A binder for this site on the large ribosomal subunit protein bL9 from Bacillota faces a mixed surface: exposed aromatic rings and small alanines lie among charged side chains, along a helix and its neighboring loops. It must cover the nonpolar parts without stranding polar groups away from water.

The target sequence is: MKVILLQDVKGSGKKGDIIEAANGFAQNYLIKRGLAKPADAQGMAESAAKKQAADFHRAETLKANAALKKELDGKDVTLTVKTGENGKFFGSITNKEVGDRLSELGYDIDKKKISIPAIKEPGRYSATIRISAEETAKITVIVLAKVG

The starting design is a 93-residue minibinder: NNSFKELVIFLRMLAELLILMRLYLQSSPSDEPLRKFEALVKIFRSFERRFDRVLKKLSSDDKKEIEDLIEFQKKYKKNFKRLIKIFEKKFRQ

Folding the sequences together gives this model.
Amino acid sequence: MKVILLQDVKGSGKKGDIIEAANGFAQNYLIKRGLAKPADAQGMAESAAKKQAADFHRAETLKANAALKKELDGKDVTLTVKTGENGKFFGSITNKEVGDRLSELGYDIDKKKISIPAIKEPGRYSATIRISAEETAKITVIVLAKVG
Amino acid sequence: NNSFKELVIFLRMLAELLILMRLYLQSSPSDEPLRKFEALVKIFRSFERRFDRVLKKLSSDDKKEIEDLIEFQKKYKKNFKRLIKIFEKKFRQ
């Protein structure tokens, strides 16, 4: 009989696999112990719905990441920072300040995914944003001084 | 079934709405981007209500089978609330 594994079963398969098993083994071991459920019409429909939902989530995440990369790659992001009389910042500009600025522009980006060296003076600086394991975007951070 | 297809359609439309909302958020302040952003908010809330109505009709077991869709909808809802707050701060004054 066909069963859907509810967890990894050594010698039978991995969680989510549909396997053919001898009826006695399936009934008295796999199903009875909660390791599998029958791959009948209802069980197959439930497994298909769960797979379709997972597939949709993955595909839409990839699509959203690609759209985000397209929006961010090559974007100029301007920060205005207060300086002292000597023209130096009271501190440094880091991924935290860049992340706050991106948030103001409507982007929901984890600040830990932003790589930029500490910035202590006005200028143009390259920052890298890790969007996913395989995708990055590069932005230009334009730091302007505001005296006062 | 029809409930699953209906939820997928709503989620795809929500994804497109969020992109448009971000584009209007970055526009120069004027009456047209304001009106268009507010129209998108109304559409988003309408889809959110329809999504919730479909979920209310599902059993707990059915909801478990589509939890990845529910999680994705929660992500969109969080993003939507964030964009509204930013827009109100930027354009309310």

All structures and effects on binding here are computed, judged from a predicted model of the interface rather than measured. Each design is made from, and compared with, the best so far, called the incumbent.

What does V8M, in the binder's first helix, do? The modelled interaction gets stronger, and the mutation is kept. Valine touches only the target's Phe56, whereas the longer, flexible methionine also reaches Gln52, probably covering more of the target helix.

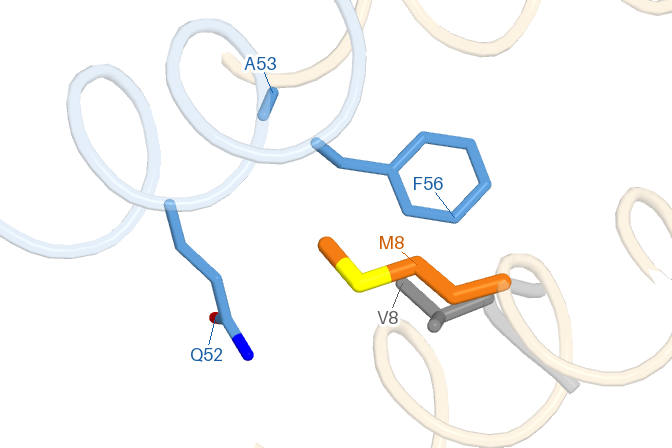
V8M is shown near target Gln52, Ala53 and Phe56, with the old side chain gray, the new one orange and target residues blue. Only one of the repeated predictions is pictured each time, with dashes for its possible hydrogen bonds; some don't hold up in repeat predictions, and the text doesn't count them.

How do A15F in helix 1 and D68E in helix 3 fare together? They come out ahead in the prediction, and both carry forward. Binder Ala15 has no steady contact, but phenylalanine lies against target Lys63 and Ala64. At binder position 68, glutamate keeps aspartate's contact with target His57 but not Ala53. The ring's added surface may help, though neither mutation can be credited alone.

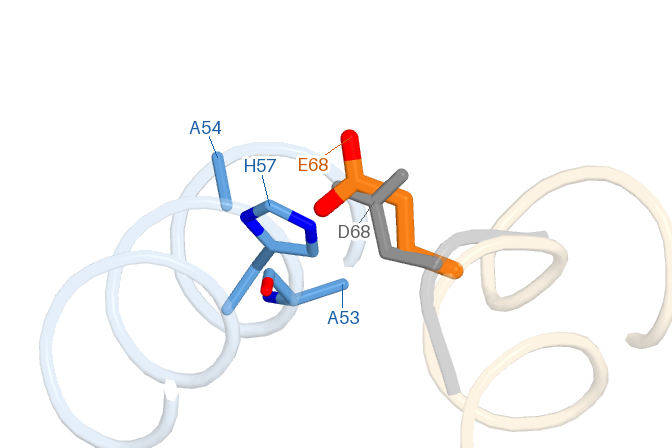
D68E is shown with target Ala53, Ala54 and His57.

What follows from E65D and R82K, both in helix 3? Predicted binding falls sharply. In the incumbent, Glu65 rests against target Glu46 and Lys50, while Arg82 hydrogen-bonds to target Ser103 and the Tyr107 backbone and touches Asp108. The variant cannot be placed reliably. Both charges are preserved, so side-chain length or shape seems to matter at one position or both.

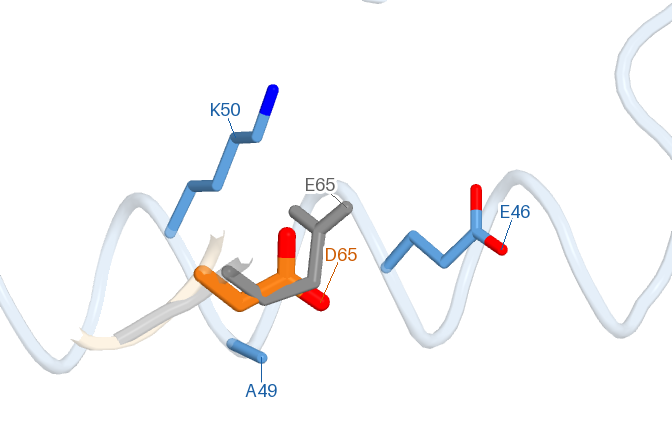
E65D appears beside target Glu46, Ala49 and Lys50.

How does D61Q, in helix 3, compare? It is predicted to be tolerated, with no real gain, so the incumbent stays. Aspartate has no steady partner, while glutamine touches target Glu46. Removing a negative charge near a glutamate sounds useful, but apparently counts for little here.

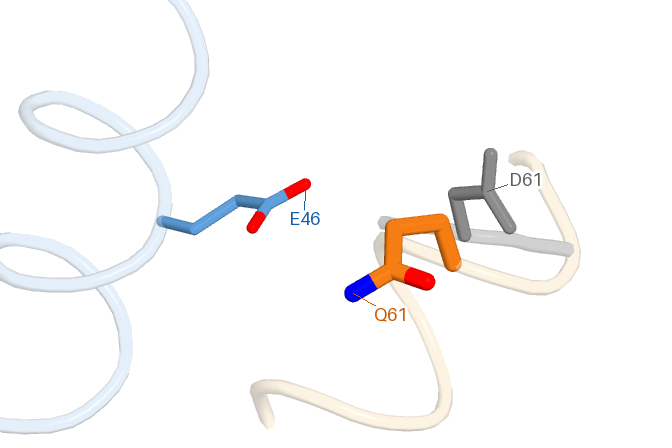
D61Q is drawn with target Glu46.

What is the effect of Q26W in helix 1? This design is expected to be a far weaker binder. The incumbent's Gln26 hydrogen-bonds to target Lys75, Tyr107 and the Leu105 backbone. With tryptophan, no dependable binding arrangement emerges. An amide both donates and accepts hydrogen bonds, a role the bulky indole probably cannot fill.

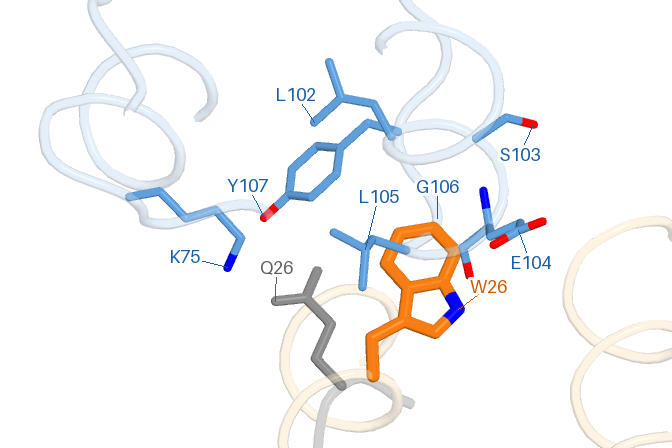
Q26W is overlaid on the incumbent's pose, near target Lys75, Leu105 and Tyr107.

What happens when helix 1 takes both F15L and R22M? The pair is predicted to be severely damaging, and the binder's placement becomes uncertain. In the incumbent, Phe15 covers target Lys63 and Ala64, while Arg22 forms a salt bridge with target Glu71 and lies against Gly106 and Tyr107. Neutral methionine cannot make that bridge, and leucine offers less surface than phenylalanine; either loss could be responsible.

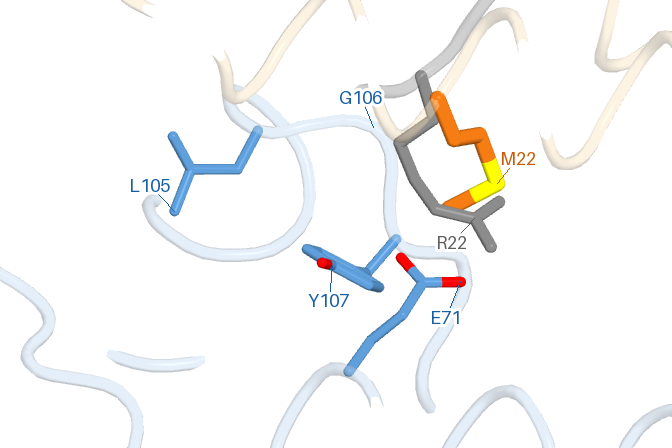
R22M is superimposed on the incumbent's pose beside target Glu71, Gly106 and Tyr107.

Where does L11T, in helix 1, leave the design? It comes out behind in the prediction. Threonine, like leucine, touches target Phe56, but is smaller and more polar, and probably covers the ring less well. Other contacts disappear too, including binder Leu69 with target Ala53 and binder Phe72 with target Phe56.

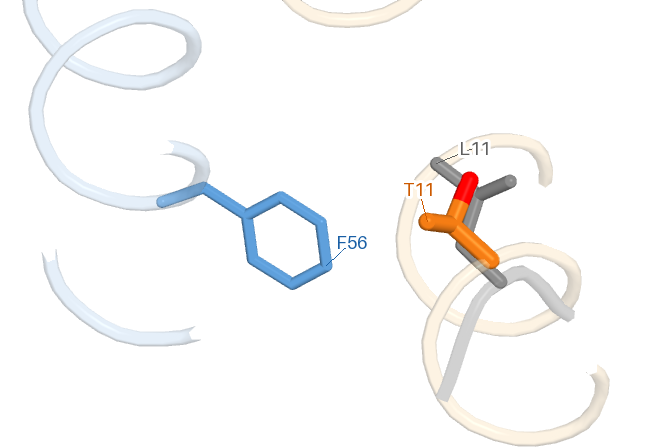
L11T is shown against target Phe56.

What about M8Y, in the same helix? The modelled interaction gets weaker. Tyrosine keeps methionine's contacts with target Gln52 and Phe56, and also touches Ala53 and hydrogen-bonds to its backbone. These contacts do not explain the loss, though a rigid ring may fit less comfortably than a flexible chain.

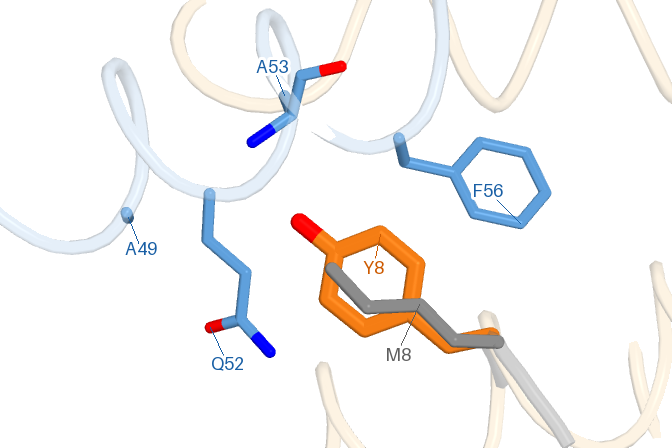
M8Y appears with target Ala49, Gln52, Ala53 and Phe56.

How does F4V, near the start of helix 1, turn out? Predicted binding is about unchanged, and the incumbent keeps Phe4. Phenylalanine touches target Ala49, whereas valine touches Gln52, suggesting that this position does not need a ring.

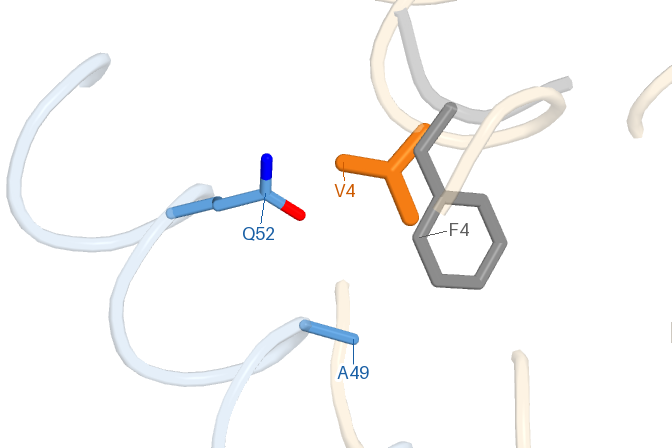
F4V is drawn beside target Ala49 and Gln52.

What does I19T do, further along helix 1? It is predicted to diminish binding. Isoleucine only grazes target Ala67 and Glu71, and threonine grazes Glu71 alone. Such faint contacts explain little; threonine's polarity or lower preference for helices might instead affect the binder itself.

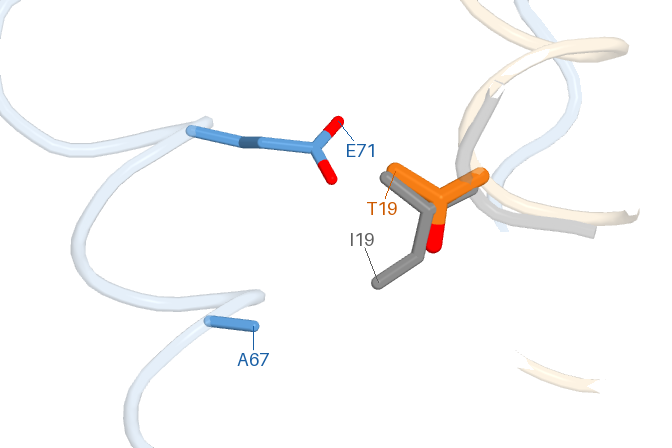
I19T is shown near target Ala67 and Glu71.

How does the binder respond to R82S in helix 3? It falls far behind in the prediction, with no trustworthy placement on the target. Serine is probably too short to replace arginine's contacts with target Ser103, Tyr107 and Asp108. This single mutation shows that binder position 82 matters in the model, although it does not prove that lysine caused the earlier paired loss.

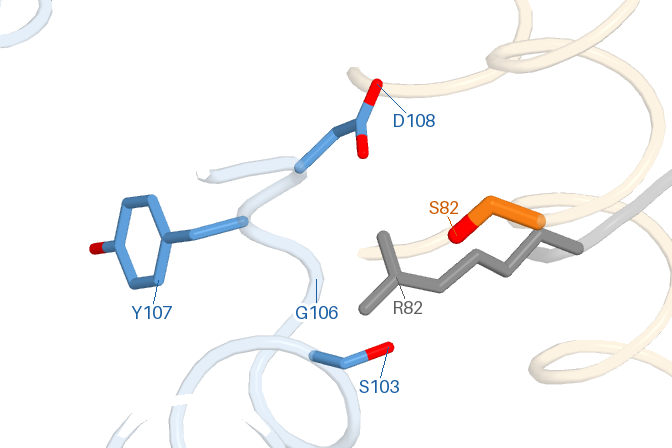
R82S appears with target Ser103, Gly106, Tyr107 and Asp108.

What comes of E68W, also in helix 3? The modelled interaction gets much weaker. Glutamate lies against target His57, whereas tryptophan meets Ala53 and Phe56 instead. Binder Glu65 loses target Glu46, and binder Leu69 loses target Ala53, so the large ring may disturb how this helix sits.

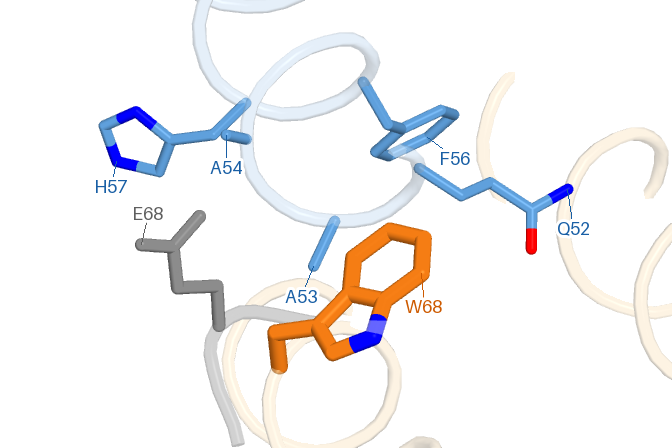
E68W is drawn with target Ala53, Phe56 and His57.

What difference does F15Y make in helix 1? The design is expected to be a weaker binder. Both rings touch target Lys63 and Ala64, but contacts shift elsewhere: binder Met8 loses target Gln52, for example, and binder Glu68 trades packing for a hydrogen bond with target His57. The added hydroxyl may be costly to accommodate, though the contacts give no clear cause.

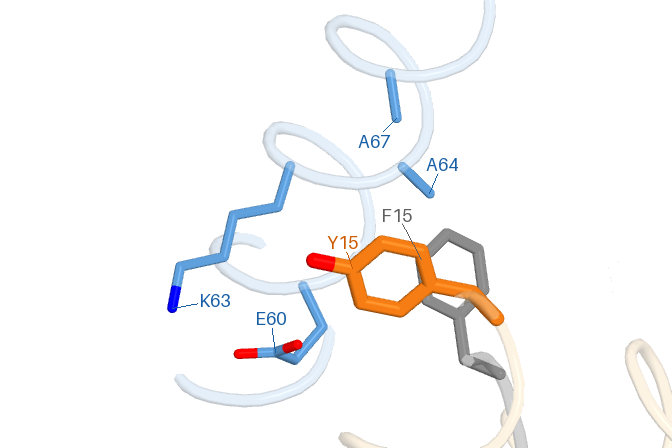
F15Y is shown among target Glu60, Lys63, Ala64 and Ala67.

How do R22Y in helix 1 and F72V in helix 3 work out? Together they are predicted to diminish binding greatly, and no reliable complex emerges. Tyrosine cannot reproduce arginine's salt bridge to target Glu71, and valine may be too short to span target Phe56, His57 and Glu60 as phenylalanine does. The two effects cannot be separated.

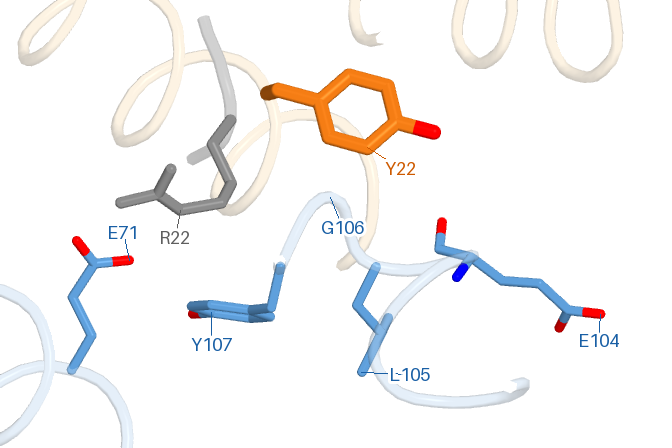
R22Y is laid onto the incumbent's pose near target Glu71, Gly106 and Tyr107.

What does F72L do in helix 3? It is predicted to boost binding, and this design becomes the incumbent. Leucine retains phenylalanine's contacts with target Phe56, His57 and Glu60. Binder Glu68 gains hydrogen bonding to target His57, although binder Arg82 loses its bond to target Ser103. The smaller side chain may let the helix settle more favorably around the histidine.

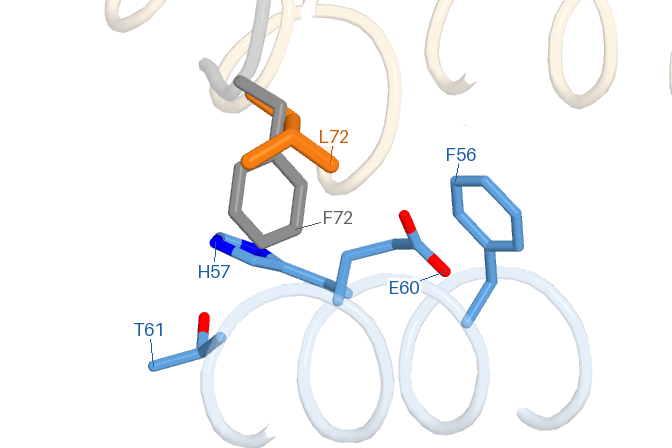
F72L appears beside target Phe56, His57, Glu60 and Thr61.

The best design overall carries V8M, A15F, D68E and F72L, and comes out far ahead of the start, with a confidently predicted interface. Its sequence is: NNSFKELMIFLRMLFELLILMRLYLQSSPSDEPLRKFEALVKIFRSFERRFDRVLKKLSSDDKKEIEELIELQKKYKKNFKRLIKIFEKKFRQ

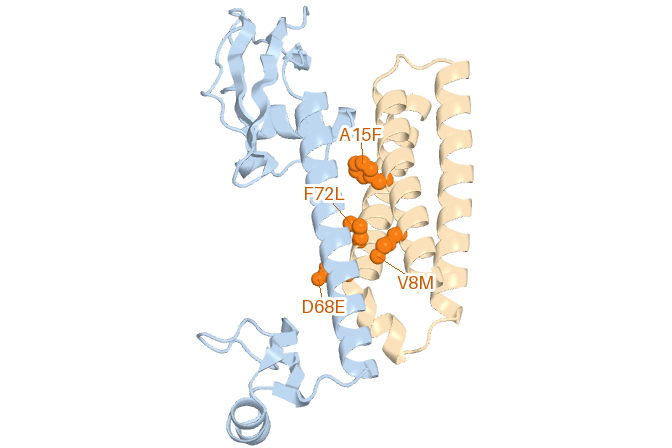
The final complex shows the target in pale blue and the binder in pale orange, with side chains changed from the start as orange spheres.

The predictions favor a binder that surrounds target Phe56 with nonpolar, nonaromatic side chains, here Met8, Leu11, Leu69 and Leu72. They also favor binder Phe15 over tyrosine against target Lys63 and Ala64, and binder Glu68 over tryptophan beside target His57. Around the target loop containing Tyr107, they favor long hydrogen-bonding side chains, the binder's Gln26 and Arg82. Binder Arg22, paired with target Glu71, also looks worth keeping, though it is never changed alone.

Binder positions 4 and 61 appear more forgiving. The predictions argue against tryptophan at binder positions 26 and 68, tyrosine at 8 and 15, threonine at 11 and 19, and serine at 82, and against assuming that a mutation is harmless because it preserves charge.